# Minibinder design against a YhcH/YjgK/YiaL family protein

Target, a YhcH/YjgK/YiaL family protein: MIIGNIEHLDRIPYLPQKLKNAIEYVRDNVNANTPLGRYEIDENIFFMVSDNSTRLATDANPEYHRRYIDIQIVLNGAEGMAFSALPAHTEVIEDRLIQDDIAFVKTPSEETMFIAHANDFVIFYPGELHKPLCAINQQLAKIRKVVVKVDINCL

Starting binder: QLYASLGLLDFDFDNLTKEDVEEILKILKKYKKKFEKKYGKGPKIKSKLNREISKVVNDSIRYFEGQKDFSSSADFRSTARVQSEKLEELISQ

Computed backbone of the complex, before any changes:
């Protein structure tokens, strides 16, 4: 996983060029007035613009993917993103990896919280456990975000 | 006042099925058609409230049509709830 800010990509050495290009595309083309929905960059890269509400971290299960890299970018507001450096090892709650490229597991005890502000991002590779949309200081909030999906096989 | 509610908050957003998403889309498209017949489209819509309703309806249809294959994701489920809550609040005024 990689934590960064869309305005300071030069601070990240060895960032894969396709990931950098996708982040730059979002930075330069997406704003508060961009309609919700799915947008195609190419056959291997798309992104979703959404308005979301946060939830208490204790009310949510973390997720992971098998095929797509997630680049989760906060456009407006602030989002808690919990994650673990360990591979998923807790009870599987829901396995939809074949159908939807997603699985949910029980929250591990080794959870770390990152508070993403506007223009912050986190890159989650396939297999990296993450819990997005966490409330900060137990305060529920509305945010605008982008999730970029990059097929791991196109790197 | 076309409707007091669309029943969108009766869905279980934590466990949306593909069938639930298709039903939500059916409700929204039916409402959009009646809304536009009564109030017009785009710049012809006179009131700020009705312009906001139109935007939320159009954004929601666009999102759900484009993303229904990802209906299991936390982001999809959250967006579906937010858009449904926003629309129900607006039409209740």
């Amino acid at each position: 996983m990689i934590i960064g800010n869309i305005e300071h990509l030069d601070r990240i050495p060895y960032l894969p060029q396709k990931l950098k290009n996708a982040i730059e595309y979002v930075r330069d083309n997406v704003n508060a007035n961009t309609p919700l929905g799915r947008y195609e960059i190419d056959e291997n890269i798309f992104f979703m613009v959404s308005d979301n509400s946060t939830r208490l971290a204790t009310d949510a299960n973390p997720e992971y993917h098998r095929r797509y890299i997630d680049i989760q970018i906060v456009l407006n507001g602030a989002e808690g993103m919990a994650f673990s450096a360990l591979p998923a090892h807790t009870e599987v709650i829901e396995d939809r990896l074949i159908q939807d490229d997603i699985a949910f597991v029980k929250t591990p005890s080794e959870e770390t919280m990152f508070i993403a502000h506007a223009n912050d991002f986190v890159i989650f590779y396939p297999g990296e456990l993450h819990k997005p949309l966490c409330a900060i200081n137990q305060q529920l909030a509305k945010i605008r975000k982008v999730v970029v999906k990059v097929d791991i096989n196109c790197l | 006042q076309l409707y007091a509610s669309l029943g969108l908050l009766d869905f279980d957003f934590d466990n949306l099925t593909k069938e639930d998403v298709e039903e939500i889309l059916k409700i929204l498209k039916k409402y959009k058609k009646k809304f536009e017949k009564k109030y017009g489209k785009g710049p012809k819509i006179k009131s700020k409230l009705n312009r906001e309703i139109s935007k939320v309806v159009n954004d929601s249809i666009r999102y759900f049509e484009g993303q229904k294959d990802f209906s299991s994701s936390a982001d999809f489920r959250s967006t579906a709830r937010v858009q449904s809550e926003k629309l129900e609040e607006l039409i209740s005024q």

All structures and binding effects here are model predictions, not experimental findings.

## 1. S72H

Binder loop residue S72 lies against target D100 and hydrogen-bonds to it and to R96. The S72H variant is predicted to keep roughly the affinity of the starting design, which remains the baseline. Histidine preserves both hydrogen bonds, which may explain the tolerance, although binder R77 loses its salt bridge with target E94.

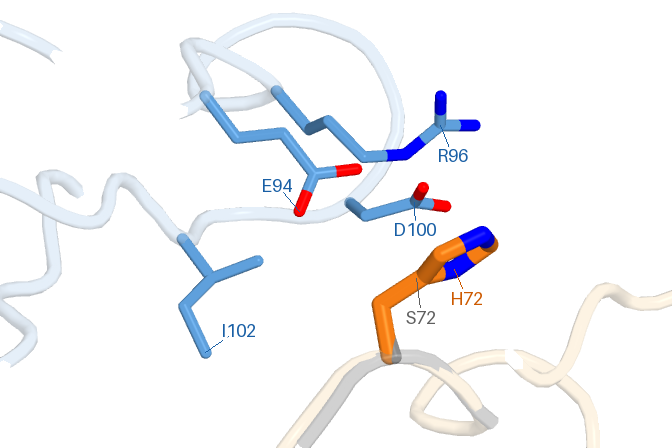
S72H near target R96 and D100, with the old side chain in gray, the new one in orange and target residues in blue. Throughout, dashed lines are the polar contacts of just the one model drawn; the description keeps to bonds found in a majority of the models.

## 2. Q67R

Q67, in binder helix 2, rests on target R38 and M48. Q67R appears strongly detrimental to predicted binding. The arginine finds no stable contact, and binder D59 and Y63 slip off target L36. A positive charge beside target R38 probably displaces the helix.

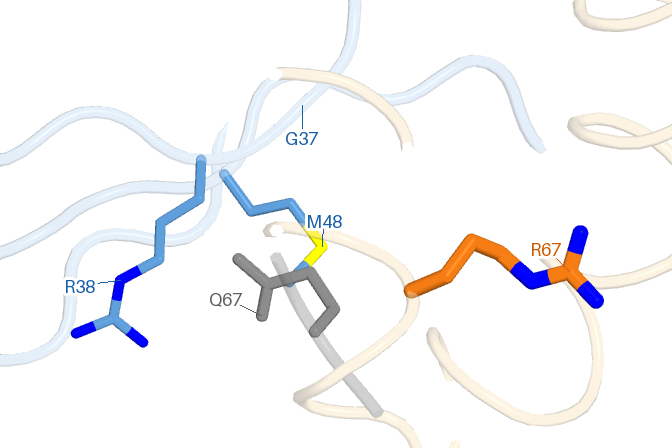
Q67R with target G37, R38 and M48.

## 3. Q83W

Q83, in binder helix 3, touches target L36. Predicted binding after Q83W is sharply reduced. The candidate has no reliable docked arrangement, so the cause is uncertain, but the indole may be too large for the space beside that leucine.

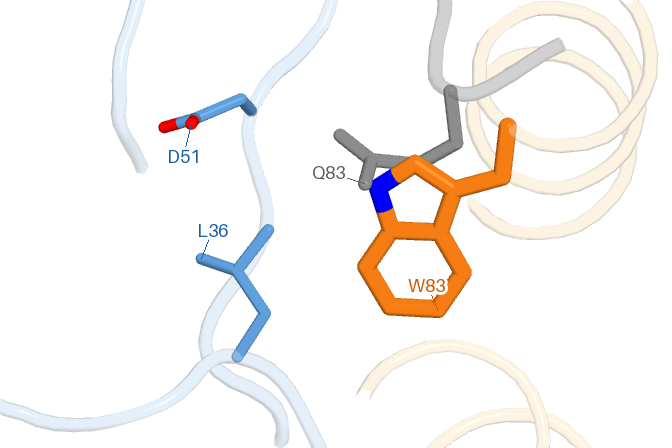
Q83W with target L36 and D51.

## 4. S78Y

Binder S78, in helix 3, sits against target N52 and hydrogen-bonds to it and to the S53 backbone. The S78Y variant is expected to lose much of its affinity. The model cannot place it with confidence. Serine's hydroxyl lies close to the main chain, and tyrosine probably cannot reproduce such short-range bonds.

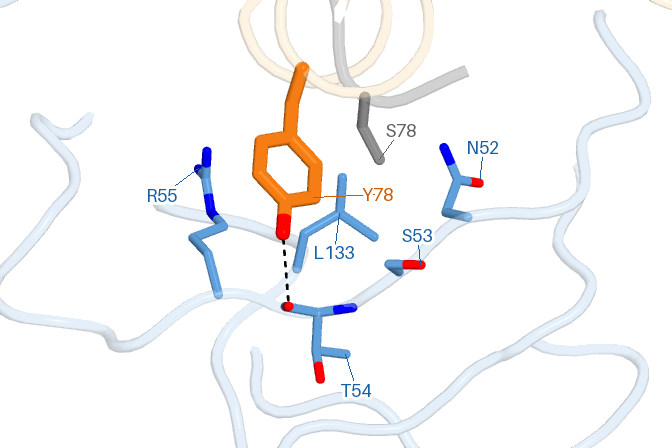
S78Y with target N52, S53, R55 and L133.

## 5. F64L

F64, in binder helix 2, has no lasting contact with the target. F64L appears beneficial to predicted binding and becomes the baseline. Leucine makes no stable contact either, but binder Y63 now reaches target M48, and the binder G66 backbone hydrogen-bonds to target R38 as binder Q67 leaves it. The effect is presumably indirect, perhaps through how the helix settles.

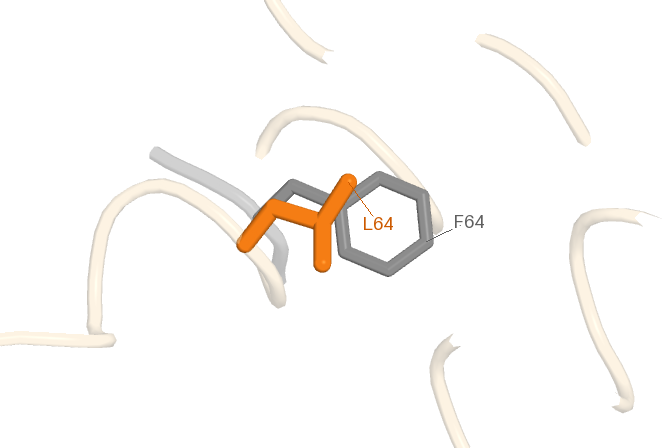
F64L, with no target residue near enough to draw.

## 6. S73N

Binder loop residue S73 only grazes target E63 and I102. Modelled binding after S73N is greatly reduced. Asparagine packs against target I102, while helix 2 gives up the contacts gained with F64L. The larger side chain may shift the loop and the adjoining helix.

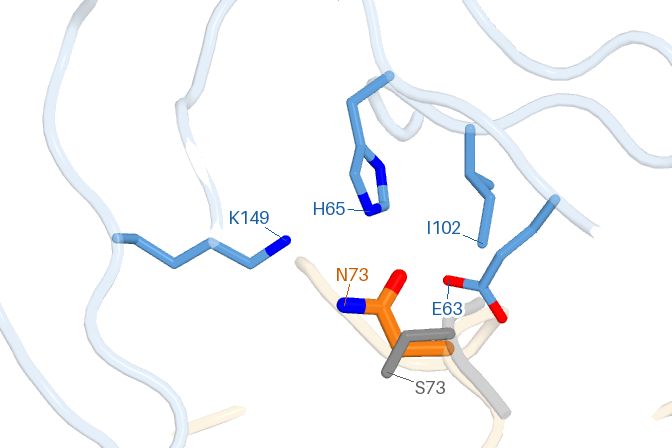
S73N with target E63, H65, I102 and K149.

## 7. S72Y

In the baseline, binder S72 touches and hydrogen-bonds to target D100. The S72Y variant is predicted to gain affinity and is carried forward with F64L.

Tyrosine itself just brushes target I102 and F104. However, binder S71 now bonds to the target D100 backbone and lies against I102, and binder R77 meets target F104. The benefit may come from a reseated loop, with additions that histidine did not bring.

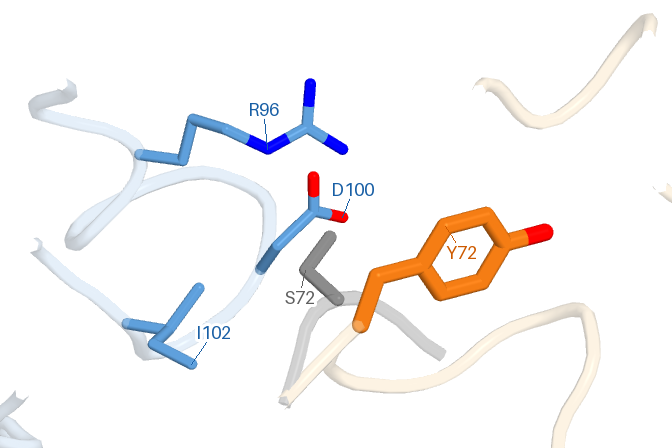
S72Y with target R96, D100 and I102.

## 8. D59L

Binder D59, in helix 2, lies against target L36. D59L appears highly detrimental in the model. The pose changes: leucine meets target L56 and L140 instead, and binder S71 and S78 lose hydrogen bonds to target D100 and N52. The polar aspartate may help keep the binder in register.

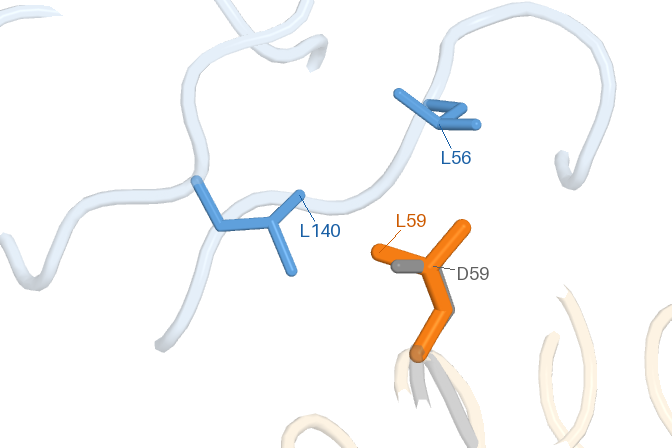
D59L with target L56 and L140, the old binder superimposed on the new pose.

## 9. Y63I

Y63, in binder helix 2, spreads across target L36, G37, M48 and S50. Computed binding after Y63I is improved, and the substitution joins the baseline.

Isoleucine retains only the hydrophobic partners, target L36 and M48. In helix 3, binder T79 trades its hydrogen bond with target N52 for one with the D51 backbone, and binder V82 gains contact with target D51. A smaller side chain plausibly lets helix 3 sit better along this strand.

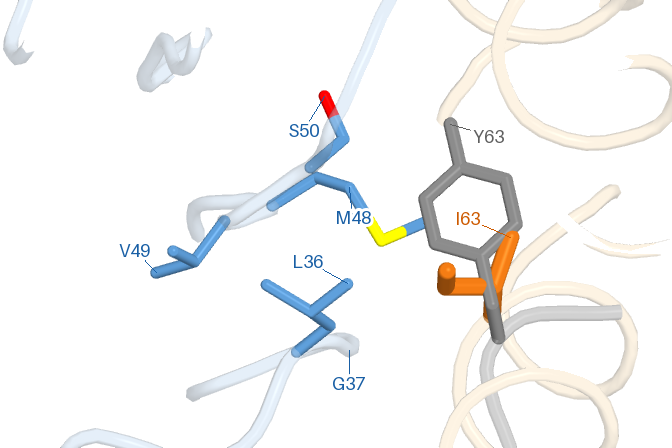
Y63I with target L36, G37, M48 and S50.

## 10. D59I

Binder D59 now hydrogen-bonds to the target L36 backbone as well as touching that residue. The D59I variant is expected to lose substantial affinity. No dependable pose emerges. Isoleucine's side chain cannot form the hydrogen bond, and its β-branch may also fit poorly here.

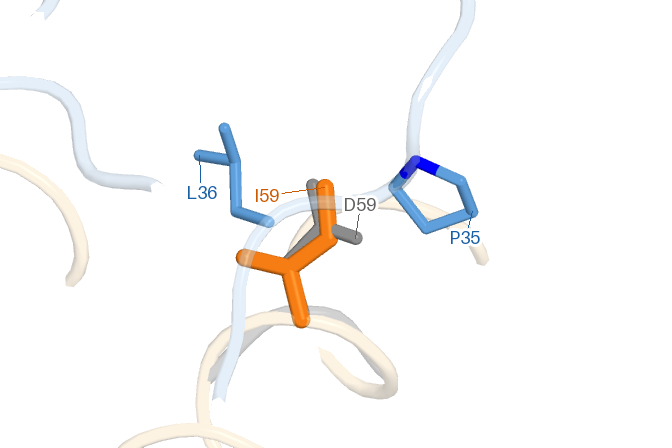
D59I with target P35 and L36, the variant overlaid on the earlier design's pose.

## 11. D75Y

D75, in binder helix 3, forms a salt bridge with target K145, touches P132 and V147, and bonds through its backbone to N52. It also sits near the like charge of target E79. D75Y appears severely detrimental to predicted binding. The complex is not modelled with confidence. Losing the salt bridge and adding a bulky ring probably outweigh any relief from repulsion.

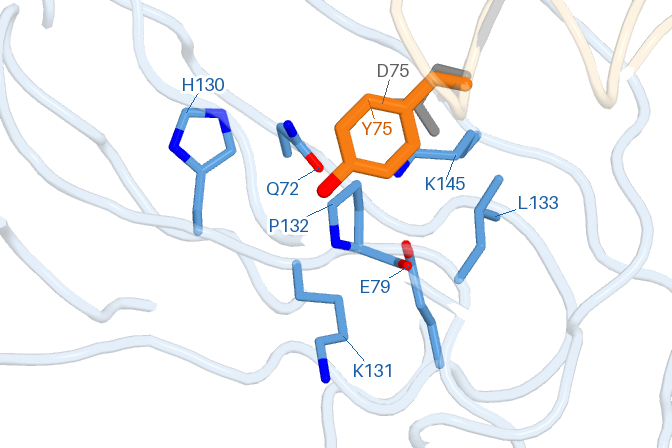
D75Y with target E79, P132 and K145, the variant overlaid on the earlier design's pose.

## 12. D59L

This candidate repeats D59L with I63 in place, where binder D59 touches target L36 and bonds to its backbone. Predicted binding is again sharply reduced. Leucine stays on target L36 this time, but that hydrogen bond is gone, as is the one from binder T79 to target D51. Hydrophobic contact alone seems a poor replacement for aspartate.

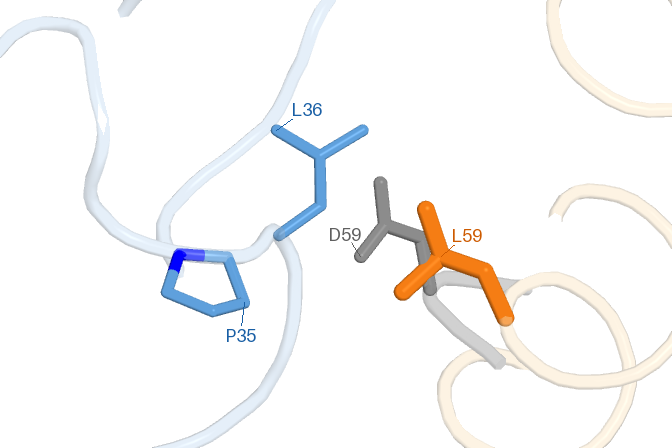
D59L with target P35 and L36.

## 13. F70H

F70, in binder helix 2, rests on target F46 and K149. The F70H variant is predicted to hold about the same affinity, so the baseline stands. Histidine instead touches and hydrogen-bonds to target R38, which may offset the lost packing.

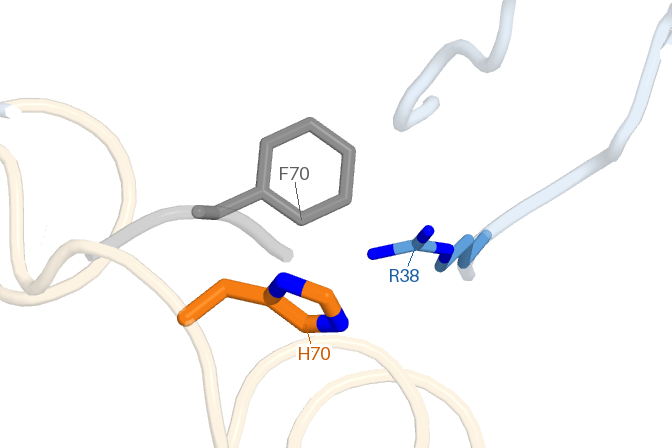
F70H with target R38, the old binder superimposed on the new pose.

## 14. I63F

Binder I63 contacts target L36 and M48. I63F appears strongly detrimental to modelled binding. Phenylalanine covers the same four target residues that tyrosine did, and binder T79 bonds to target N52 again. Binder V82 loses contact with target D51, and binder K86 loses its salt bridge to it. Both aromatics fare worse than isoleucine, suggesting that ring bulk holds helix 3 out of place.

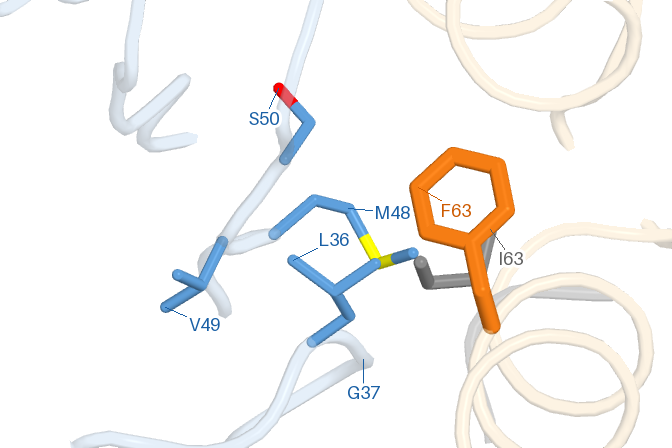
I63F with target L36, G37, M48 and S50.

## 15. F70K

This substitution returns to binder F70, which lies against target F46 and K149. Computed binding after F70K is greatly reduced. The model finds no convincing pose. Unlike phenylalanine or histidine, lysine has no ring and carries a full positive charge, which target R38 and K149 likely repel.

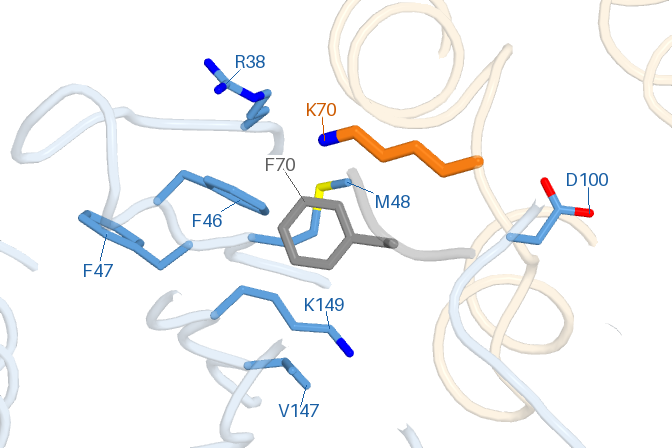
F70K with target R38, F46 and K149, the variant overlaid on the earlier design's pose.

## 16. G66Q

G66, in binder helix 2, makes only glancing contact with target R38 and M48. The G66Q variant is expected to lose affinity. Glutamine packs and hydrogen-bonds with target R38, but binder D59, I63 and S71 lose their packing on target L36, M48 and I102, respectively. Glycine may allow a closer approach of the helix.

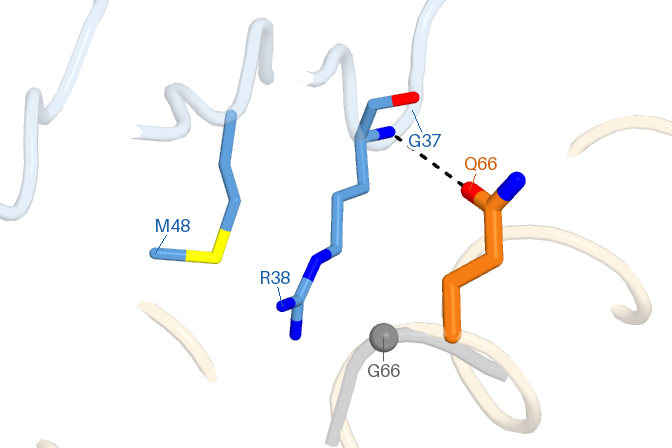
G66Q with target G37, R38 and M48.

## 17. S71P

Binder loop residue S71 bonds to the target D100 backbone and touches I102. S71P appears inconsequential for predicted binding and is not adopted. Proline has no steady target contact and several other contacts lapse, while binder Y72 gains one with target R96. These changes do not readily explain the tolerance.

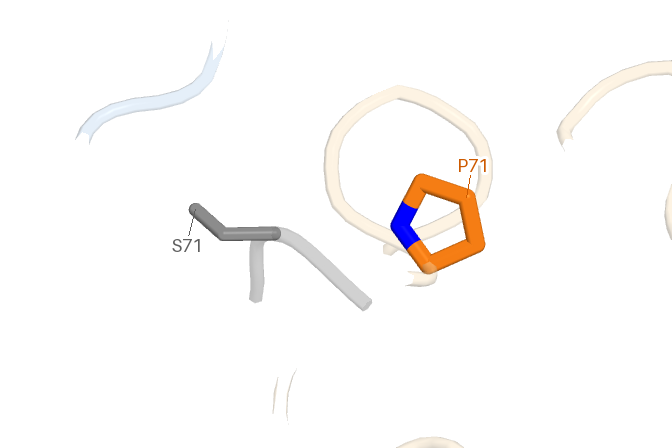
S71P, with the old binder superimposed on the new pose and no target residue near enough to draw.

## The best design

The best design combines Y63I, F64L and S72Y. It has a confidently modelled interface and is predicted to bind far better than the starting binder.

Final sequence: QLYASLGLLDFDFDNLTKEDVEEILKILKKYKKKFEKKYGKGPKIKSKLNREISKVVNDSIRILEGQKDFSYSADFRSTARVQSEKLEELISQ

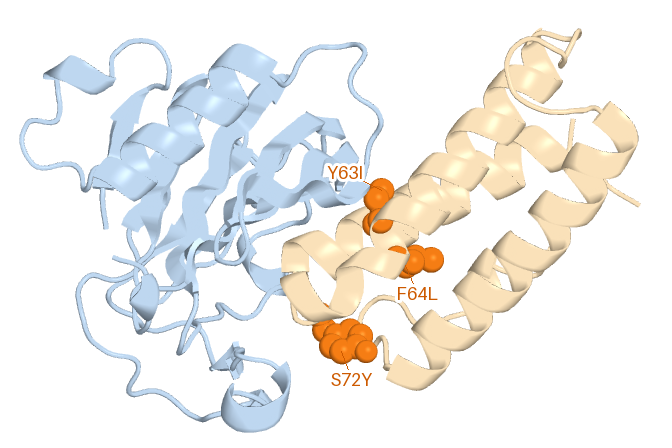
The final complex, with the target in pale blue, the binder in pale orange and the side chains that differ from the start as orange spheres.

## What this target wants

In binder helix 2, the predictions favor aspartate at 59 against the target L36 backbone, which binder R62 also bonds, and a compact aliphatic residue at 63 on target L36 and M48. Position 70 accepts phenylalanine or histidine. Glycine is preferred to glutamine at 66, and leucine to phenylalanine at 64, away from direct contact.

In helix 3, they favor keeping an acid at 75 for target K145 and a small hydroxyl residue at 78 for target N52 and S53. Binder T79 and V82 line the same target strand, and binder R77 and K86 pair with target E94 and D51, though these four were never substituted. In the binder loop, tyrosine is favored at 72 and serine at 73, while 71 tolerates proline.

The predictions argue against hydrophobic replacements at binder 59, large rings at 63, 75, 78 and 83, and positive charge at 67 or 70 near target R38. They favor side chains that leave both helices well seated, even when those side chains touch less of the target.